The target is CheY, a response regulator protein, here from cyanobacteria. The site is a mostly helical surface where an aromatic patch lies beside a stretch of charged side chains.

Target sequence: MANILVVDDSSLYLELARQALVDHGHQVELANNGQEALQSVANKKPDLILLDIVMPEMNGYDVLRSLKKSAENATIPVILCSTKGEDFDKYWGLKQGANAYLTKPYEPTELLLLVQEQLTAARNS

Starting antibody Fv: VH: EVQLVESGGGLVQPGGSLRLSCAASGFIIRNYDINWVRQAPGKGLEWVSWIAAKIDVTYYADSVKGRFTISRDNAKNSLSLQMNSLRDEDTAVYYCARLVWGVTNPWYDVWGQGTTVTVSS VL: DIQMTQSPSSVSASVGDRVTITCRASQGISDDVAWYQQKPGKAPKFLIYAASNLASGVPSRFSGSGSGTDFTLTISSLQPEDFATYYCLQTYYIDFTFGGGTKVEIK

Co-folded model of the target and the binder:
């Protein structure tokens, strides 16, 4: 059981992720843009963020950098999500401070596995 | 004491090939991200290619993609840039540069002195 | 690609002058800007990272500021060894892009 923030400008992926995570016993908050995401974090600190990269105006890297500059929020595990799945895209995302990278399209079981791995890693650090 | 030294530049005709080398001393090259950056005569600096620390992940500027290949020889503590199908616009001084990472983004902290490539018909 | 527009392209100045160089990004890039000094025939030299932090061994007369789209390099009192070309670099997104350069010349 964890509080998970899902950030994506696609209503399809918001619903896909919400359904999988709720069905696995997690509480889920949604944001459909970067500004909403940061506001949601300020209102209620999540245990993990699933963060889409490509969004209008404030993209996922903007959100990630803002989180990492806050001592309060810098330790929140972040899974980046993107249709760009080449090796360098993943490398770049991890070097930006993301904890994992999930390539779209993904199966719900892939999402659930990564979420559990990152929640476990965060508890043990 | 930390140094990068480029070599292998020269004069080549359009359509030709050239192989540049970058030798590291004072540090283990495998442990760092390394870029090639070039500077055309009288012009500014342009990023060319990237090889990731420890792994064989590479990335290229669109202007050179498919023609240039960056690789690392860990036994020689060096890397190379194979340049094929050279064009007049590839004429430049080529630098290798070491990246160090801040919180989220890296910067070049060490540059070689450069090696000159001239592509002339 | 993120365009880095650097100005002025050149400046004539005397020893002791304050010199200000600006760099404007085509989109917000947080503080992911570095500054480099290059003398003719030499490799670039690292000056400033993350917009405002001096690299090791850089004299305190150099300072950087800015966030978002507008960035400034300032030399508070120009010295003879400071006559060079200065470049900003964004490292916010690959592909990395440099500004066009600012040549600081003796008046």
């Amino acid at each position: 059981m964890a509080n998970i923030l899902v950030v994506d400008d696609s209503s399809l992926y918001l619903e896909l992720a919400r359904q999988a995570l709720v069905d696995h016993g997690h509480q889920v908050e949604l944001a459909n843009n970067g500004q909403e995401a940061l506001q949601s974090v300020a209102n209620k600190k999540p245990d993990l963020i699933l963060l889409d990269i490509v969004m209008p105006e404030m993209n996922g890297y903007d959100v990630l950098r803002s989180l990492k500059k806050s001592a309060e929020n810098a330790t929140i595990p972040v899974i980046l999500c993107s249709t760009k799945g080449e090796d360098f895209d993943k490398y770049w995302g991890l070097k930006q401070g993301a904890n994992a990278y999930l390539t779209k399209p993904y199966e719900p079981t892939e999402l659930l596995l990564l979420v559990q791995e990152q929640l476990t890693a965060a508890r043990n650090s | 004491e930390v140094q990068l030294v480029e070599s292998g530049g020269g004069l080549v005709q359009p359509g030709g090939s050239l192989r540049l080398s970058c030798a590291a001393s004072g540090f283990i090259i495998r442990n760092y991200d390394i870029n090639w950056v070039r500077q055309a005569p009288g012009k500014g600096l342009e990023w060319v290619s990237w090889i990731a620390a420890k792994i064989d992940v590479t990335y290229y500027a669109d202007s050179v993609k498919g023609r240039f290949t960056i690789s690392r020889d860990n036994a020689k503590n060096s890397l190379s840039l194979q340049m094929n199908s050279l064009r007049d616009e590839d004429t430049a001084v080529y630098y290798c540069a070491r990246l160090v990472w801040g919180v989220t983004n890296p910067w070049y902290d060490v540059w070689g002195q450069g090696t000159t490539v001239t592509v002339s018909s | 690609d993120i365009q880095m527009t650097q100005s002025p392209s050149s400046v004539s100045a005397s020893v002791g002058d304050r010199v200000t160089i600006t760099c404007r990004a085509s989109q917000g890039i947080s503080d992911d800007v570095a500054w480099y000094q290059q003398k003719p025939g030499k490799a670039p030299k690292f000056l400033i990272y993350a917009a405002s932090n001096l690299a090791s061994g850089v004299p305190s007369r150099f300072s950087g500021s800015g966030s978002g789209t507008d960035f400034t390099l300032t030399i508070s009192s120009l010295q003879p060894e400071d006559f060079a070309t200065y470049y900003c670099l964004q490292t916010y997104y690959i592909d990395f892009t440099f500004g066009g350069g600012t040549k600081v010349e003796i008046k």

Residues are numbered sequentially along each chain, not by an antibody scheme. All structures and outcomes here are computed predictions, plausible but untested by experiment.

What happens when light-chain S30M and D32Q are made together in CDR-L1? The mutant ranks higher and becomes the parent sequence. Ser30 only grazes target Lys69, whereas Met30 lies against target Asp62 and Arg65. Gln32 rests on Arg65 in place of the aspartate's salt bridge. Nearby, CDR-H3 loses hydrogen bonds but gains contact with target Lys68. This comparison cannot apportion credit between the mutations.

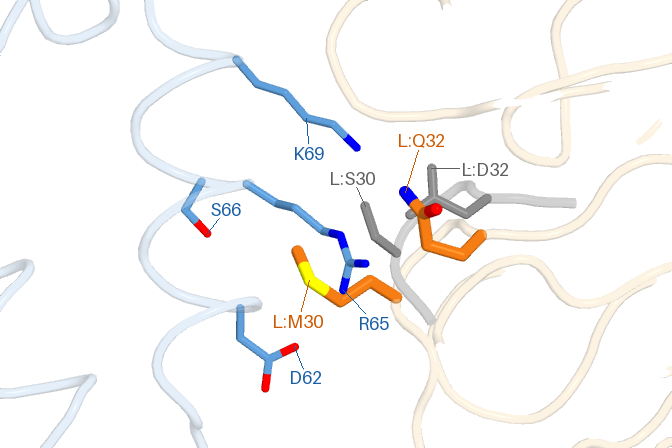
Light-chain S30M and D32Q near target Asp62, Arg65 and Lys69, with old side chains gray, new ones orange and target residues blue. Only one of the repeated predictions is pictured each time, with dashes for its possible hydrogen bonds; the text counts only contacts that most of the models share.

How does light-chain I94M, in CDR-L3, fare? It ranks higher and is carried forward. Methionine keeps isoleucine's contacts with target Phe88 and Trp92 and also reaches Asp89, so a longer, flexible side chain probably fills this space better.

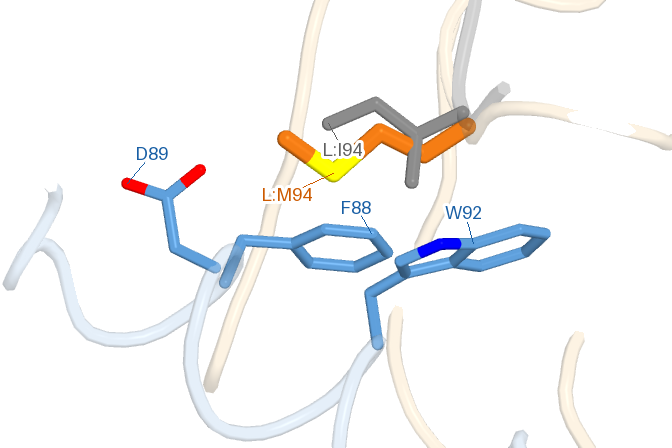
Light-chain I94M beside target Phe88, Asp89 and Trp92.

What about heavy-chain D33Y in CDR-H1 with Y59N in CDR-H2? The pair ranks far lower and is dropped. In the parent sequence, Asp33 hydrogen-bonds to target Tyr91, and Tyr59 leans on target Phe88. The mutant cannot be placed reliably on the target, so its contacts are unknown.

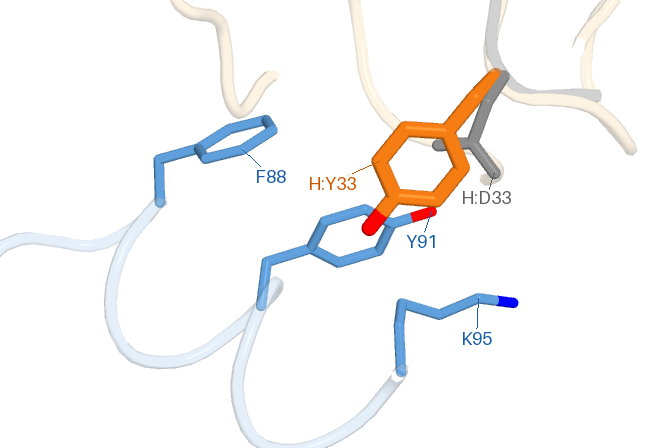
Heavy-chain D33Y laid onto the parent's pose, with target Phe88, Tyr91 and Lys95.

Where does heavy-chain D33M rank? Far lower, so aspartate stays. Methionine gives up the hydrogen bond and hardly meets target Tyr91, while heavy-chain Trp50 loses target Trp92 and light-chain Met94 loses target Asp89. The short, polar aspartate may help seat the antibody on the aromatic patch.

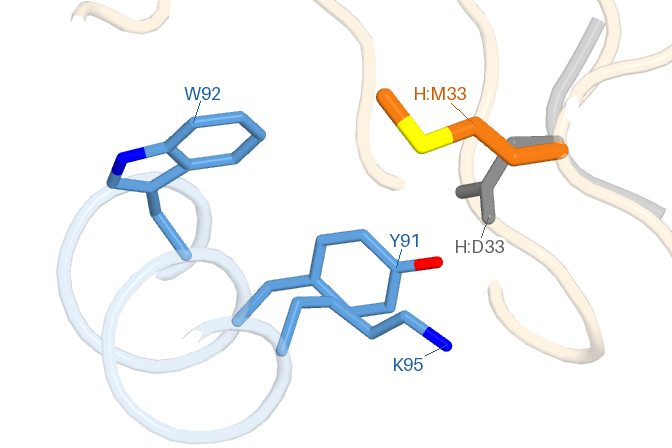
Heavy-chain D33M near target Tyr91, Trp92 and Lys95.

What does light-chain Y92R do in CDR-L3? This mutant ranks lower and is set aside. Tyrosine hydrogen-bonds to target Asn59 and Asp62 and lies against Asp62 and Arg65. Arginine forms a salt bridge with Asp62 but brings its positive charge close to Arg65. Repulsion and the missing ring plausibly outweigh the new pairing.

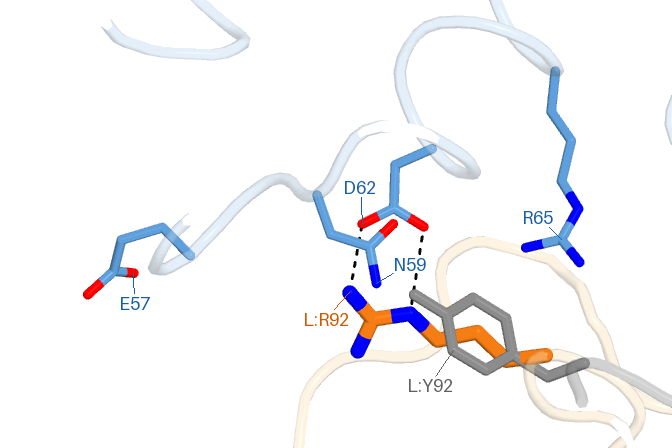
Light-chain Y92R among target Asn59, Asp62 and Arg65.

How does the neighboring light-chain mutation Y93V compare? It ranks higher and joins the parent sequence. Tyrosine only brushes target Lys84, Asp89 and Trp92, and valine just skims Trp92. The contacts do not explain the gain.

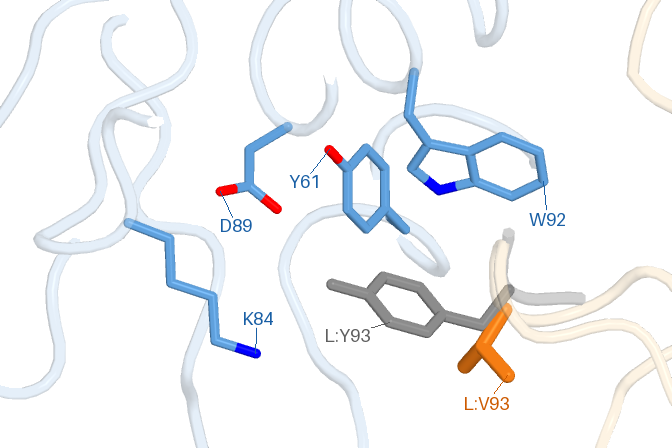
Light-chain Y93V with target Tyr61, Lys84, Asp89 and Trp92.

What follows from heavy-chain I55M in CDR-H2? The ranking is about the same, and isoleucine remains. Both side chains rest against target Tyr91, which seems to accept either hydrophobic shape here.

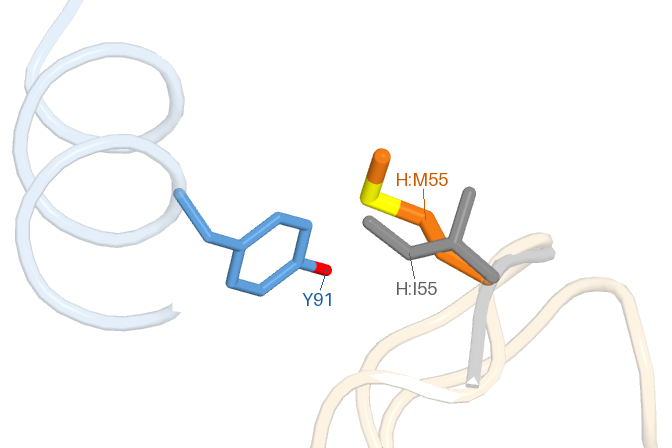
Heavy-chain I55M beside target Tyr91.

What if light-chain M30S restores the starting serine? The mutant ranks about level, and the parent sequence keeps methionine. Serine makes no lasting contact with the target, so methionine's contacts with target Asp62 and Arg65 apparently add little.

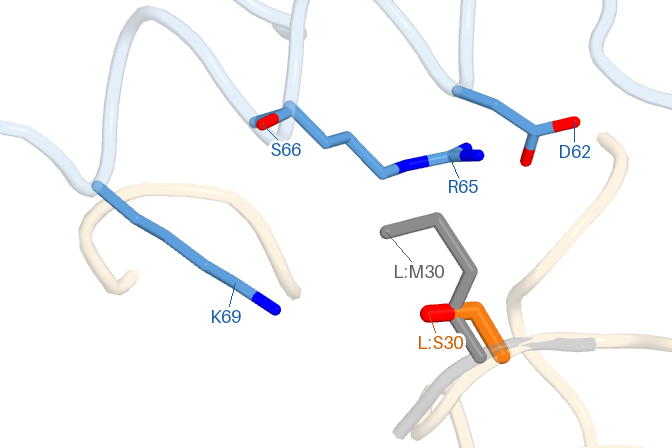
Light-chain M30S near target Asp62, Arg65, Ser66 and Lys69.

How do heavy-chain W101L and V103N perform together in CDR-H3? They rank lower, and neither is kept. Leucine still meets target Lys95 but loses tryptophan's contact with target Trp92. Asparagine stays against target Lys68 and adds a hydrogen bond to its backbone, while heavy-chain Asp33 gains a salt bridge with Lys95. The lost aromatic contact may outweigh these gains, though neither mutation is tested alone.

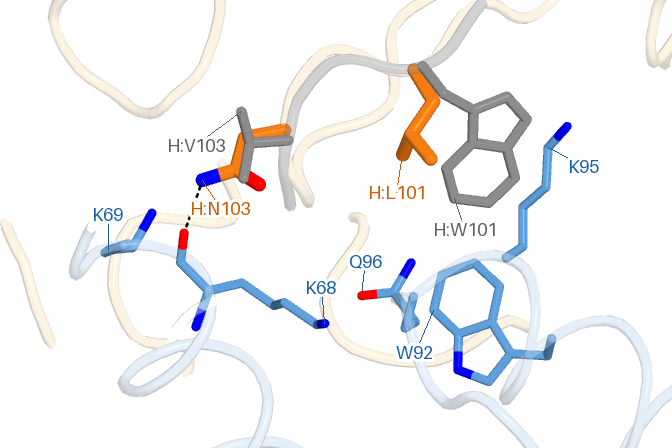
Heavy-chain W101L and V103N with target Lys68, Trp92 and Lys95.

What is the effect of light-chain Y92T? It ranks lower, leaving tyrosine in place. Threonine hydrogen-bonds to target Arg65 but loses the bonds to target Asn59 and Asp62, along with the ring's packing. Since both arginine and the uncharged threonine fall short, tyrosine's combination of ring and hydroxyl probably matters.

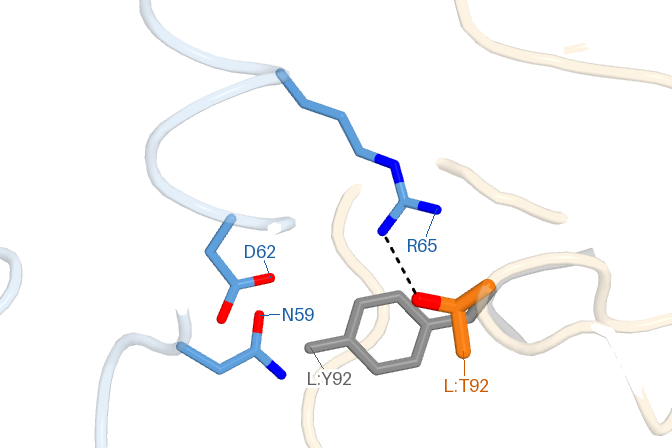
Light-chain Y92T near target Asn59, Asp62 and Arg65.

Where does heavy-chain Y59F, combined with light-chain F96Y in CDR-L3, land? Lower than the parent sequence, which is retained. Phe59 sits against target Phe88 as tyrosine does. Tyr96, however, loses phenylalanine's contact with target Trp92, and light-chain Met94 parts from target Asp89. This suggests that the added hydroxyl fits poorly, but the pairing leaves the cause uncertain.

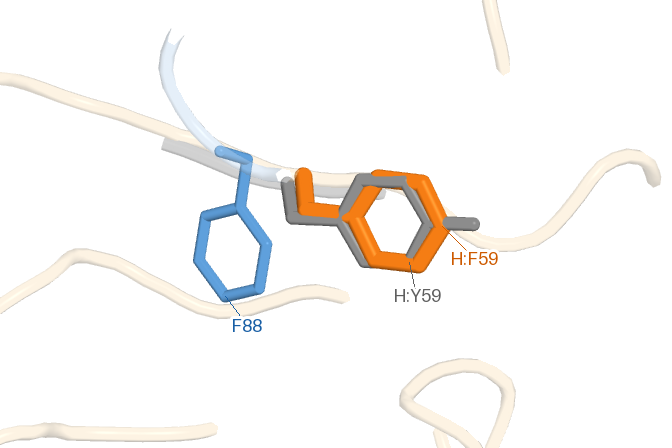
Heavy-chain Y59F beside target Phe88.

What comes of light-chain T91V in CDR-L3? The rank is essentially unchanged, so threonine stays. Either residue makes only glancing contact with target Arg65 and Trp92, which may be why exchanging a hydroxyl for a methyl matters little.

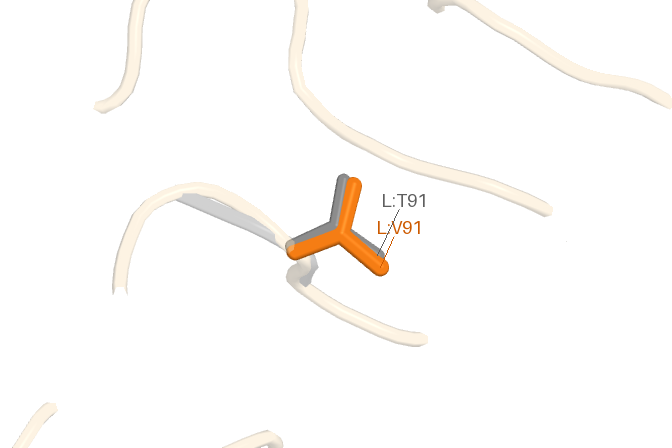
Light-chain T91V, with no target residue near enough to draw.

How does heavy-chain D33Y do on its own? It ranks far lower and is discarded, so this mutation needs no help from Y59N to cause a large drop. Again no reliable bound structure emerges. As with methionine, a larger, uncharged residue probably cannot reproduce aspartate's fit and hydrogen bond with target Tyr91.

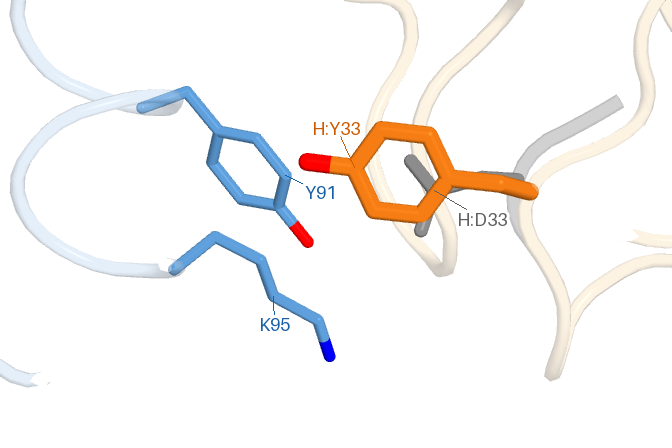
Heavy-chain D33Y with target Tyr91 and Lys95.

What results from heavy-chain A52K and A53K in CDR-H2? The mutant ranks far lower, and both alanines remain. Lys52 still touches target Tyr91, but position 53 loses its backbone hydrogen bond to that residue and puts a positive charge near target Lys95. Heavy-chain Ile55, Val57 and Val103 also lose contacts. Bulk and repulsion are likely causes, though each lysine's share is unknown.

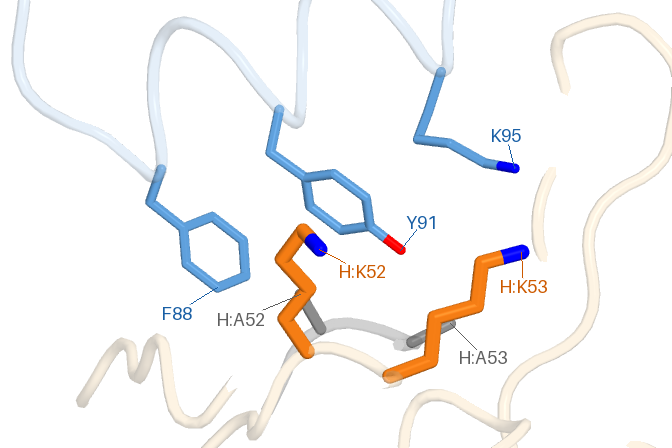
Heavy-chain A52K and A53K near target Phe88, Tyr91 and Lys95.

What if light-chain Q32D brings back the starting aspartate? It ranks lower, so glutamine is kept. The salt bridge with target Arg65 returns and CDR-H3 gains contacts, but light-chain Tyr92 no longer lies against target Asp62. Glutamine may better accommodate that tyrosine. Together with the neutral M30S result, this points to D32Q as the useful half of the original pair.

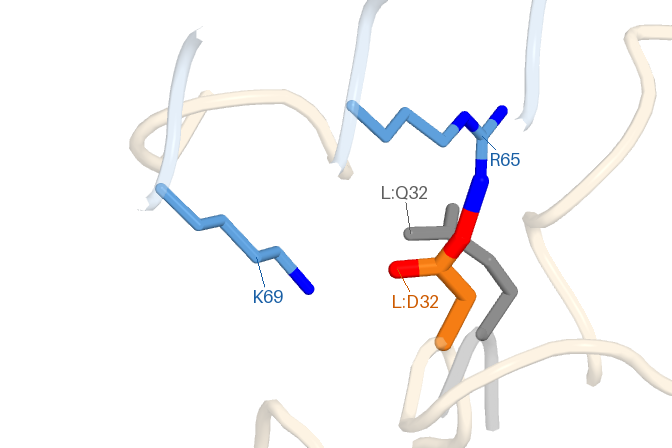
Light-chain Q32D beside target Arg65 and Lys69.

The best design overall carries light-chain S30M, D32Q, Y93V and I94M with an unchanged heavy chain. It ranks far higher than the start, and its interface is predicted with confidence.

Final sequence: VH: EVQLVESGGGLVQPGGSLRLSCAASGFIIRNYDINWVRQAPGKGLEWVSWIAAKIDVTYYADSVKGRFTISRDNAKNSLSLQMNSLRDEDTAVYYCARLVWGVTNPWYDVWGQGTTVTVSS VL: DIQMTQSPSSVSASVGDRVTITCRASQGIMDQVAWYQQKPGKAPKFLIYAASNLASGVPSRFSGSGSGTDFTLTISSLQPEDFATYYCLQTYVMDFTFGGGTKVEIK

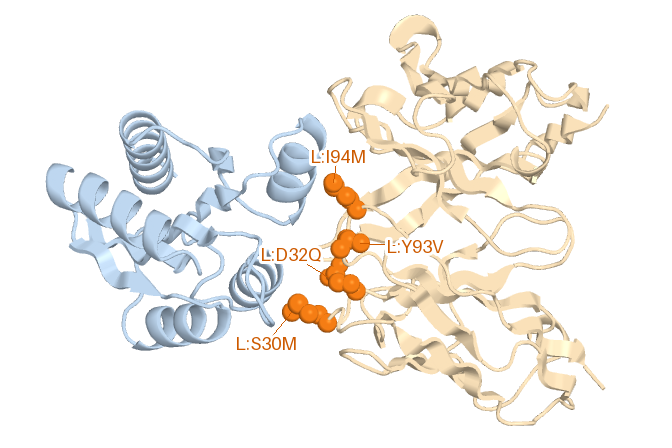
The whole final complex, with the target pale blue, the binder pale orange and side chains that differ from the start as orange spheres.

Against this target, the predictions favor close coverage of its Phe88, Tyr91 and Trp92. At Tyr91 they prefer a short, hydrogen-bonding aspartate at heavy-chain 33, with small residues at 52 and 53. Around Phe88 and Trp92 they favor aromatic and hydrophobic side chains: heavy-chain Trp50, Tyr59 and Trp101, and light-chain Met94 and Phe96. Target Asp62 and Arg65 are best met by light-chain Tyr92 and a neutral Gln32, while light-chain Asp31 pairs with target Lys69. Valine is preferred to tyrosine at light-chain 93, and light-chain 30 and 91 and heavy-chain 55 tolerate the alternatives tried.

The predictions argue against bulky replacements for heavy-chain Asp33, positive charges beside target Arg65 or Lys95, and surrendering contact with target Trp92. An added salt bridge or hydrogen bond does not by itself promise stronger predicted binding.